The target was Spith_1087, a UPF0102 family protein from Spirochaetaceae. The site spanned several strands, the end of a helix and nearby loops, and combined hydrophobic side chains with a number of arginines.

Target sequence: MNRRAQGARGEEQAVSYLLAEGYRILERNFTGSAGEVDIIAVRGRTLVFVEVKSWKGFGMSDLEYALSPRKKERIVRTAREFLLRGGFDEERFDIRFDVVFIGRSGEVRHIPAAFDGTEDGTDCSGD

Starting design, a 65-residue minibinder: MKEKAEELYKETQKRLFDLAIEKENNDYLVMAAEVYKEYERLTEELGDHEAAVKFLKKVLKYLAQ

Here is the predicted structure of the unmutated complex.
């Protein structure tokens, strides 16, 4: 019997991994006006917005190209919408953006803080 | 009625946030996310602000117990 662990199965694997790591799941497939977030989770006082990447015939060396700058921006804006509409107080919780990569062998690779939710205005120059 | 539902919603979420922090128990944040979904269903999908008020009052009573 063939297994068809496609994108939906990849999301389930990511959820199972996060639960096993002590996260609680707040929302799945949250859609806002700016975009979507695959999983919203929390552990301790850190709210985590997770993008799941499911690839069947790839290596982990593609992590640096996992998300375009435009996709990152949409995720950040969508996360802020969730916090606002859900009433979550940003002053009480840290916000983190993660990627969970599901490899072809079913391996789960969690990249915490895969990108920063702040502007890239933290350049090294004096601007 | 819309304004009353919004006031109760903000109170409910604030209470749940406070409980999560005070009790160090993120089950209250899971509950806050569930309240958010039901509130939006009642107010945005159904437009039923009276039902939203009733729902939120039940949640607040549960939290006070």
């Amino acid at each position: 019997m063939n297994r068809r662990a496609q994108g939906a199965r990849g999301e389930e694997q990511a959820v199972s991994y996060l639960l096993a790591e002590g996260y609680r799941i707040l929302e799945r497939n949250f859609t806002g006006s700016a975009g979507e977030v695959d999983i919203i989770a929390v552990r301790g006082r850190t709210l985590v917005f997770v993008e799941v990447k499911s690839w069947k015939g790839f290596g982990m060396s593609d992590l640096e190209y996992a998300l375009s700058p435009r996709k990152k921006e949409r995720i950040v804006r969508t996360a802020r919408e969730f916090l606002l509409r859900g009433g979550f107080d940003e002053e009480r919780f840290d916000i983190r953006f993660d990627v969970v990569f599901i490899g072809r062998s079913g391996e789960v690779r969690h990249i915490p803080a895969a990108f920063d939710g702040t502007e890239d205005g933290t350049d090294c120059s004096g601007d | 009625m819309k304004e009353k539902a919004e006031e109760l919603y903000k109170e409910t979420q604030k209470r749940l946030f406070d409980l999560a922090i005070e009790k160090e128990n993120n089950d209250y944040l899971v509950m806050a996310a569930e309240v958010y979904k039901e509130y939006e269903r009642l107010t945005e999908e159904l437009g039923d602000h009276e039902a939203a008020v009733k729902f939120l009052k039940k949640v607040l009573k549960y939290l006070a117990q």

All structures and binding effects described here were predicted by computation, and none was measured in a laboratory.

The binder met the site with two helices. On helix 1, Tyr9 and Gln13 hydrogen-bonded to the target's backbone, Phe17 and Ile21 lay against its loops, and Asp18 paired with target Arg92. On helix 2, Asn26, Leu29, Val30, Ala33 and Tyr36 supplied the packing, while Asp27, Lys37 and Glu40 formed salt bridges with target Arg24, Glu27 and Arg85, respectively. Each mutant was made from, and compared with, the best design so far, called the working design.

The first mutant, p.Ala33Val, increased predicted affinity and became the working design. Alanine had touched only target Leu26, whereas valine also reached target Phe88. Nearby, binder Tyr36 gained a hydrogen bond to target Arg85 and lost contact with target Phe82. The two added methyl groups probably filled spare room over the hydrophobic patch.

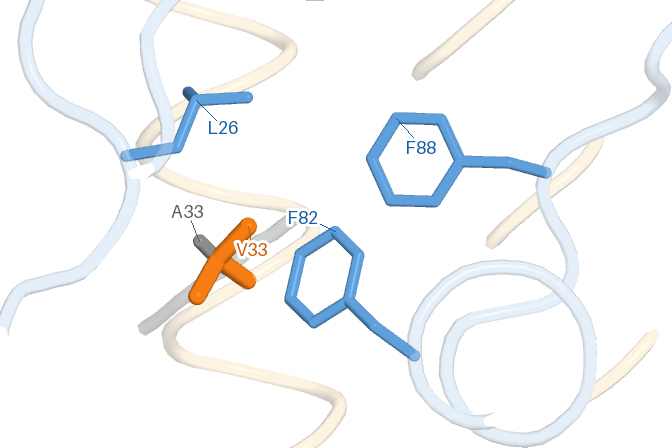
The p.Ala33Val edit, with the old side chain in gray, the new one in orange, and target Leu26, Phe82 and Phe88 in blue. Only one of the repeated predictions is pictured each time, with dashes for its possible hydrogen bonds; some don't hold up in repeat predictions, and the text doesn't count them.

The edit p.Asn26Glu was predicted to be strongly damaging. Glutamate kept asparagine's hydrogen bond to the backbone of target Gly44, but leaned on target Arg24 instead of Val42, and binder Val30 lost its own contact with that arginine. The longer, charged side chain may have disrupted the local packing by turning toward the positive charge.

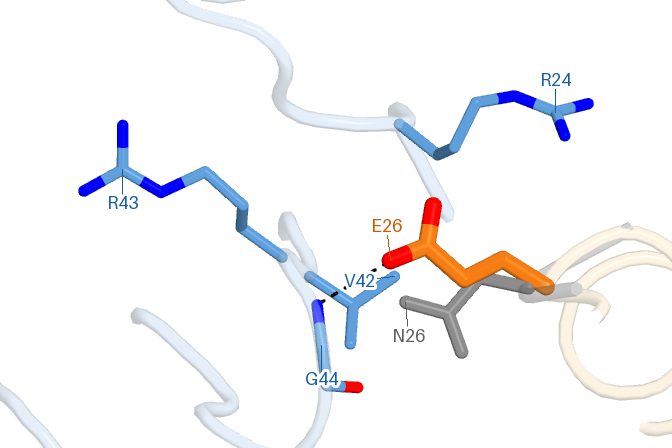
The p.Asn26Glu edit beside target Arg24, Val42, Arg43 and Gly44.

At the same position, p.Asn26Tyr sharply decreased predicted affinity. Tyrosine retained the contacts with target Val42 and Gly44 and added Arg24 and Arg43. Elsewhere, however, binder Phe17 came away from target Phe93, and binder Val33 from target Leu26 and Phe88. Both replacements suggested that this position needed a compact residue for the rest of the interface to settle.

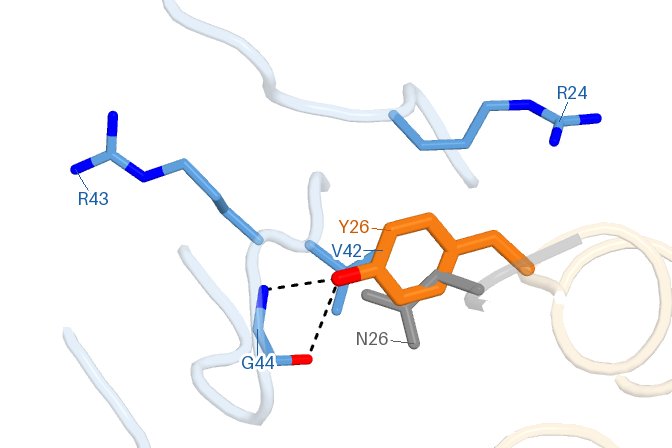
Target Arg24, Val42, Arg43 and Gly44 around p.Asn26Tyr.

With p.Val30Leu, predicted affinity decreased. Leucine rested on target Arg24 as valine had, and extended to target Leu26, but binder Val33 lost target Phe88. The larger residue possibly crowded its neighbor one helical turn away.

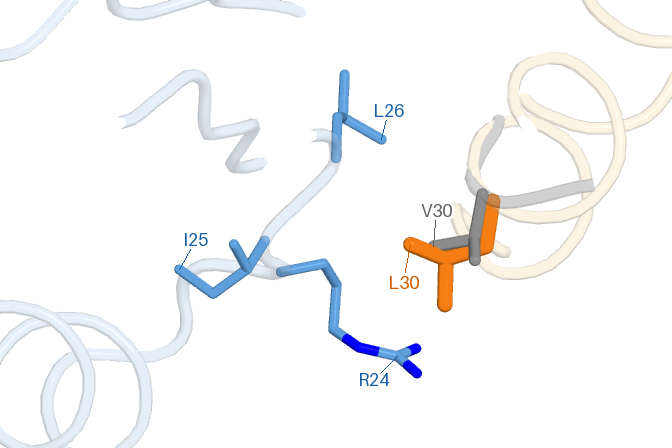
The p.Val30Leu edit with target Arg24, Ile25 and Leu26.

On helix 1, p.Gln13Met was predicted to be severely damaging. Glutamine's amide had hydrogen-bonded to the backbone of target Gly86, at the end of the target helix. Methionine merely lay against that glycine, and its nonpolar side chain was probably a poor partner for exposed backbone.

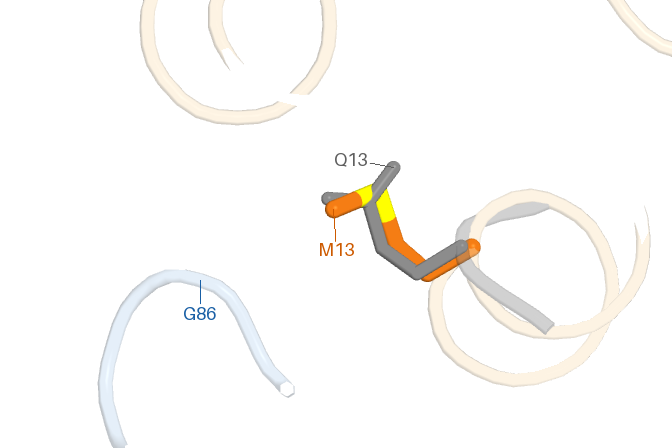
The p.Gln13Met edit next to target Gly86.

A large decrease in predicted affinity followed p.Val33Leu. Valine had fitted against target Leu26 and Phe88, but the leucine mutant could not be placed reliably on the target, so there were no new contacts to interpret. Leucine may simply have been too long for the space.

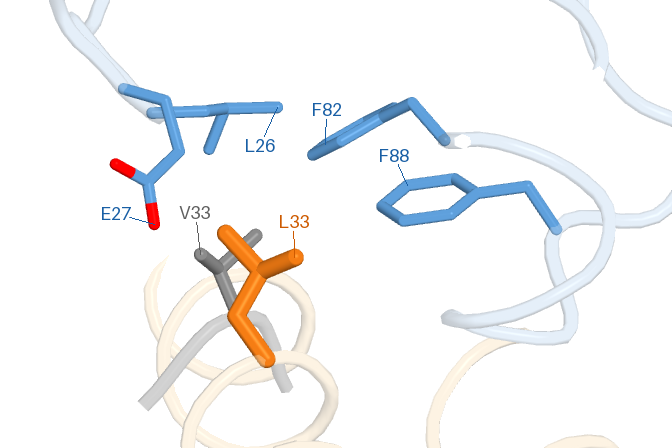
The p.Val33Leu edit with target Leu26, Glu27, Phe82 and Phe88.

The mutant p.Phe17His was predicted to be advantageous and was carried forward. Like phenylalanine, histidine set a flat ring against target Gly87, Phe88 and Phe93. Meanwhile, binder Gln13 and Tyr36 lost their contacts with target Gly86, and binder Val33 lost target Phe88. A smaller, more polar ring might have suited these loops, but the contacts did not explain the gain.

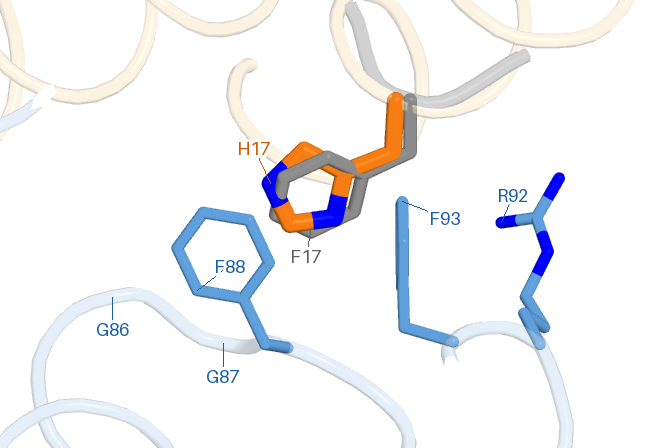
The p.Phe17His edit among target Gly86, Gly87, Phe88, Arg92 and Phe93.

Predicted affinity was essentially unchanged by p.Val33Thr, and valine stayed. In the working design, valine now touched target Leu26 and Phe82, of which threonine kept only Leu26. Because threonine has nearly the same branched shape, size and shape appeared to matter more here than a purely hydrophobic surface.

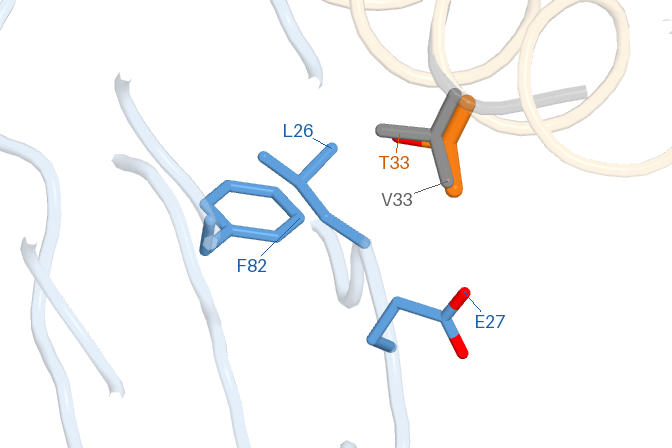
Target Leu26, Glu27 and Phe82 near p.Val33Thr.

The edit p.Val30Gln greatly decreased predicted affinity. Valine's packing against target Arg24 gave way to hydrogen bonds with that arginine and the backbone of target Ile25. Polar groups must shed water to form such bonds, and that cost may not have been repaid. As with leucine, a longer side chain made new contacts yet fared worse than valine.

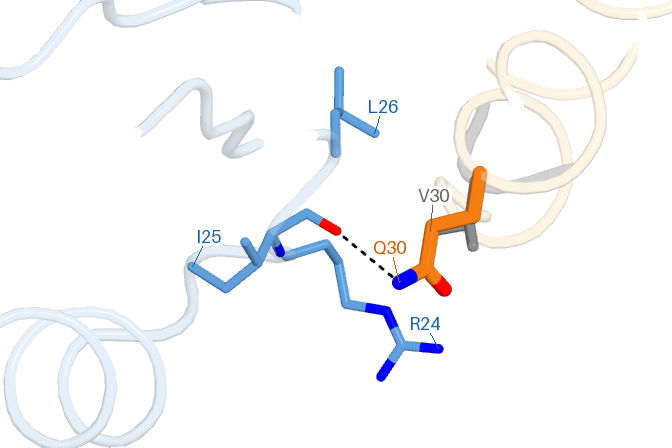
The p.Val30Gln edit beside target Arg24, Ile25 and Leu26.

The isomeric swap p.Leu29Ile was predicted to be tolerated, but was not kept. Isoleucine still met target Phe88 and Phe93, while exchanging target Val42 for Leu26. Target Arg45 also gained hydrogen bonds with binder Asn26 and the backbone of binder Ala20, with no net benefit. The hydrophobic patch seemed to accept either aliphatic shape.

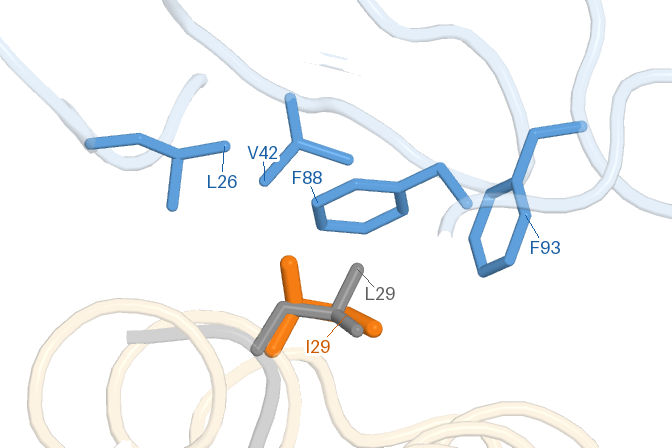
The p.Leu29Ile edit among target Leu26, Val42, Phe88 and Phe93.

Predicted affinity decreased with p.Asp18Phe. Aspartate had formed a salt bridge with target Arg92, whereas phenylalanine found no lasting partner on the target. Loss of the charge pair was the likely cause.

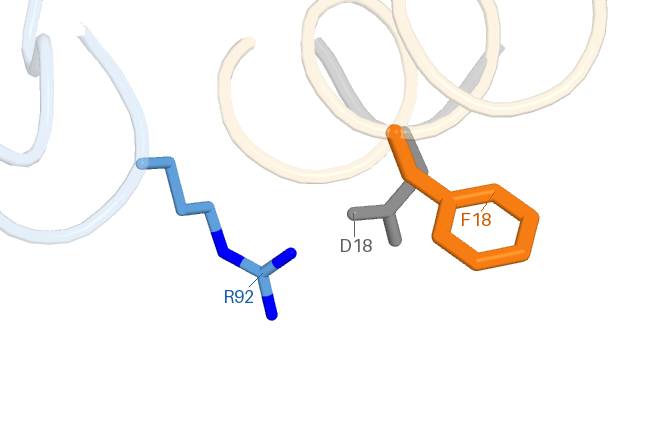
The p.Asp18Phe edit and target Arg92.

On helix 2, p.Asp27Ser was predicted to be highly damaging. The salt bridge with target Arg24 disappeared, and the binder adopted a different pose, in which the backbone of Ser27 hydrogen-bonded to that of target Ala114. This suggested that the charge pair had helped to position the whole binder.

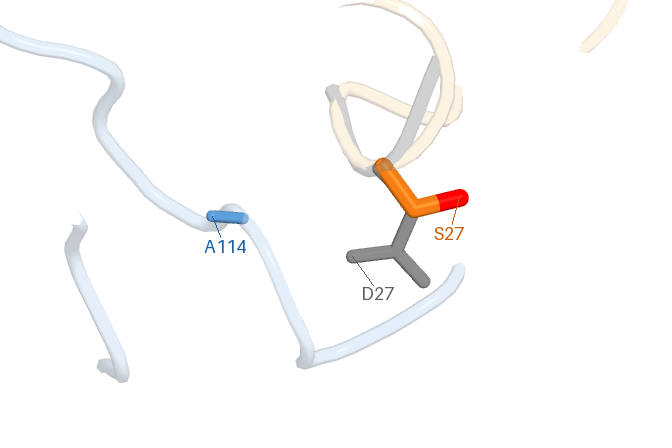
The p.Asp27Ser edit near target Ala114, with the old binder laid onto the new pose.

The mutant p.Glu40Val left predicted affinity about level, so glutamate remained. By this stage, glutamate only grazed target Arg85, and valine did the same, although binder Tyr36 lost contact with target Phe30. Position 40 apparently contributed little in this design.

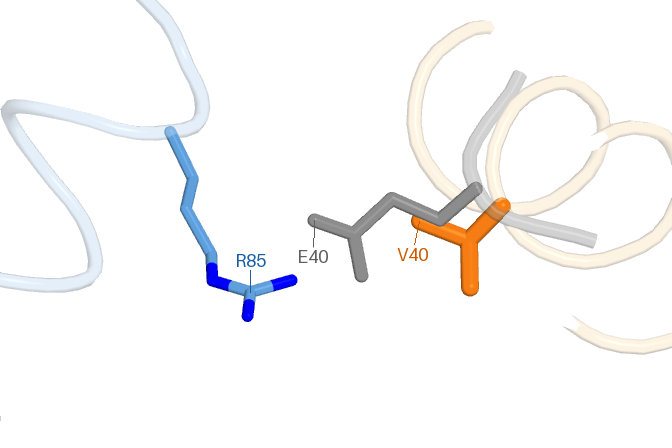
The p.Glu40Val edit and target Arg85.

The edit p.Asp18Glu decreased predicted affinity steeply. Glutamate carried the same charge as aspartate, but it lost the salt bridge with target Arg92 and made no other persistent contact. In this mutant, the extra methylene may have left the carboxylate poorly placed.

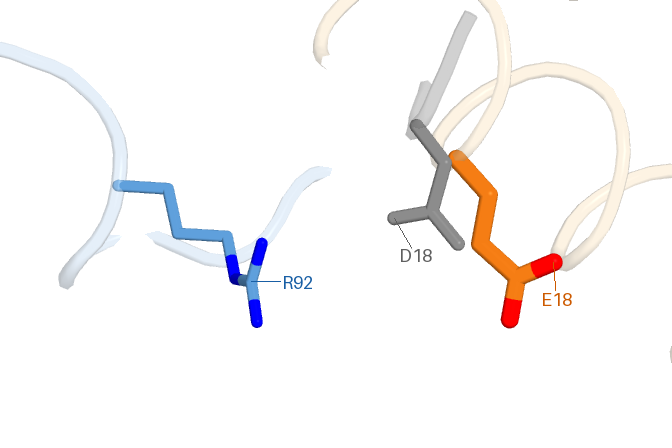
The p.Asp18Glu edit beside target Arg92.

With p.Tyr36Arg, predicted affinity increased, and the edit joined Val33 and His17 in the working design. Arginine preserved tyrosine's packing against target Phe30 and Arg85, gave up the hydrogen bond to Arg85, and formed a salt bridge with target Glu27. Binder Lys37 also came to rest against that glutamate. The new charge pair probably outweighed the repulsion from nearby target Arg85.

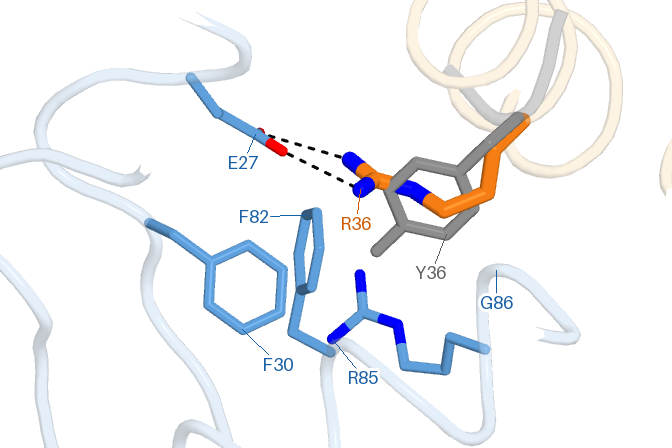
The p.Tyr36Arg edit with target Glu27, Phe30, Phe82, Arg85 and Gly86.

Repeated on this new working design, p.Asp18Glu was predicted to be tolerated, though it was not adopted. This time glutamate maintained aspartate's salt bridge with target Arg92. Across the mutants at this position, predicted affinity held when the bridge survived and decreased when it broke. The contacts did not reveal why an edit on the other helix altered glutamate's behavior.

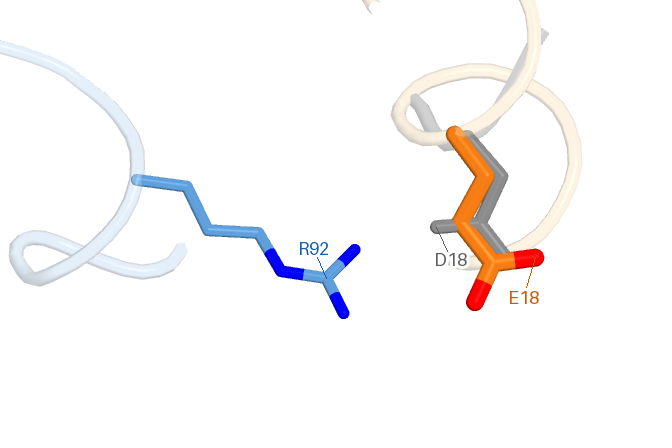
Target Arg92 and the p.Asp18Glu edit.

The best design overall was p.Phe17His+p.Ala33Val+p.Tyr36Arg. Its predicted affinity was far higher than that of the starting design, and its interface was modelled with confidence.

Final sequence: MKEKAEELYKETQKRLHDLAIEKENNDYLVMAVEVRKEYERLTEELGDHEAAVKFLKKVLKYLAQ

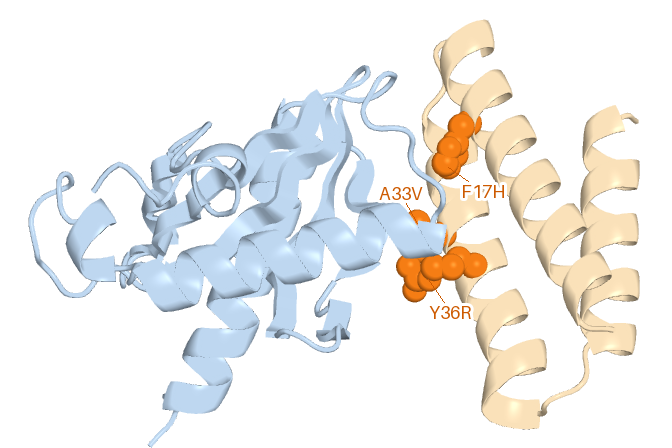
The whole final complex, with the target in pale blue, the binder in pale orange, and the side chains that differ from the start as orange spheres.

For this target, the predictions favored a closely fitted hydrophobic center flanked by charge pairs. In the center, they preferred leucine or isoleucine at binder position 29 against target Phe88 and Phe93, valine at 30 against target Arg24, and a small branched residue, valine or threonine, at 33 over target Leu26. Along the target's loops, they favored histidine over phenylalanine at binder position 17 and a compact asparagine at 26. Glutamine was preferred to methionine at 13, although its hydrogen bond did not persist. Binder Tyr9 and Ile21 also remained in the interface but were never varied.

The favored charge pairs were binder Asp27 with target Arg24, binder Arg36 with target Glu27, and an acid at binder position 18, most dependably aspartate, with target Arg92. Binder position 40 was more forgiving. The predictions argued against breaking the bridges to target Arg24 and Arg92, and against longer side chains at binder positions 26, 30 and 33, even where these made new contacts of their own.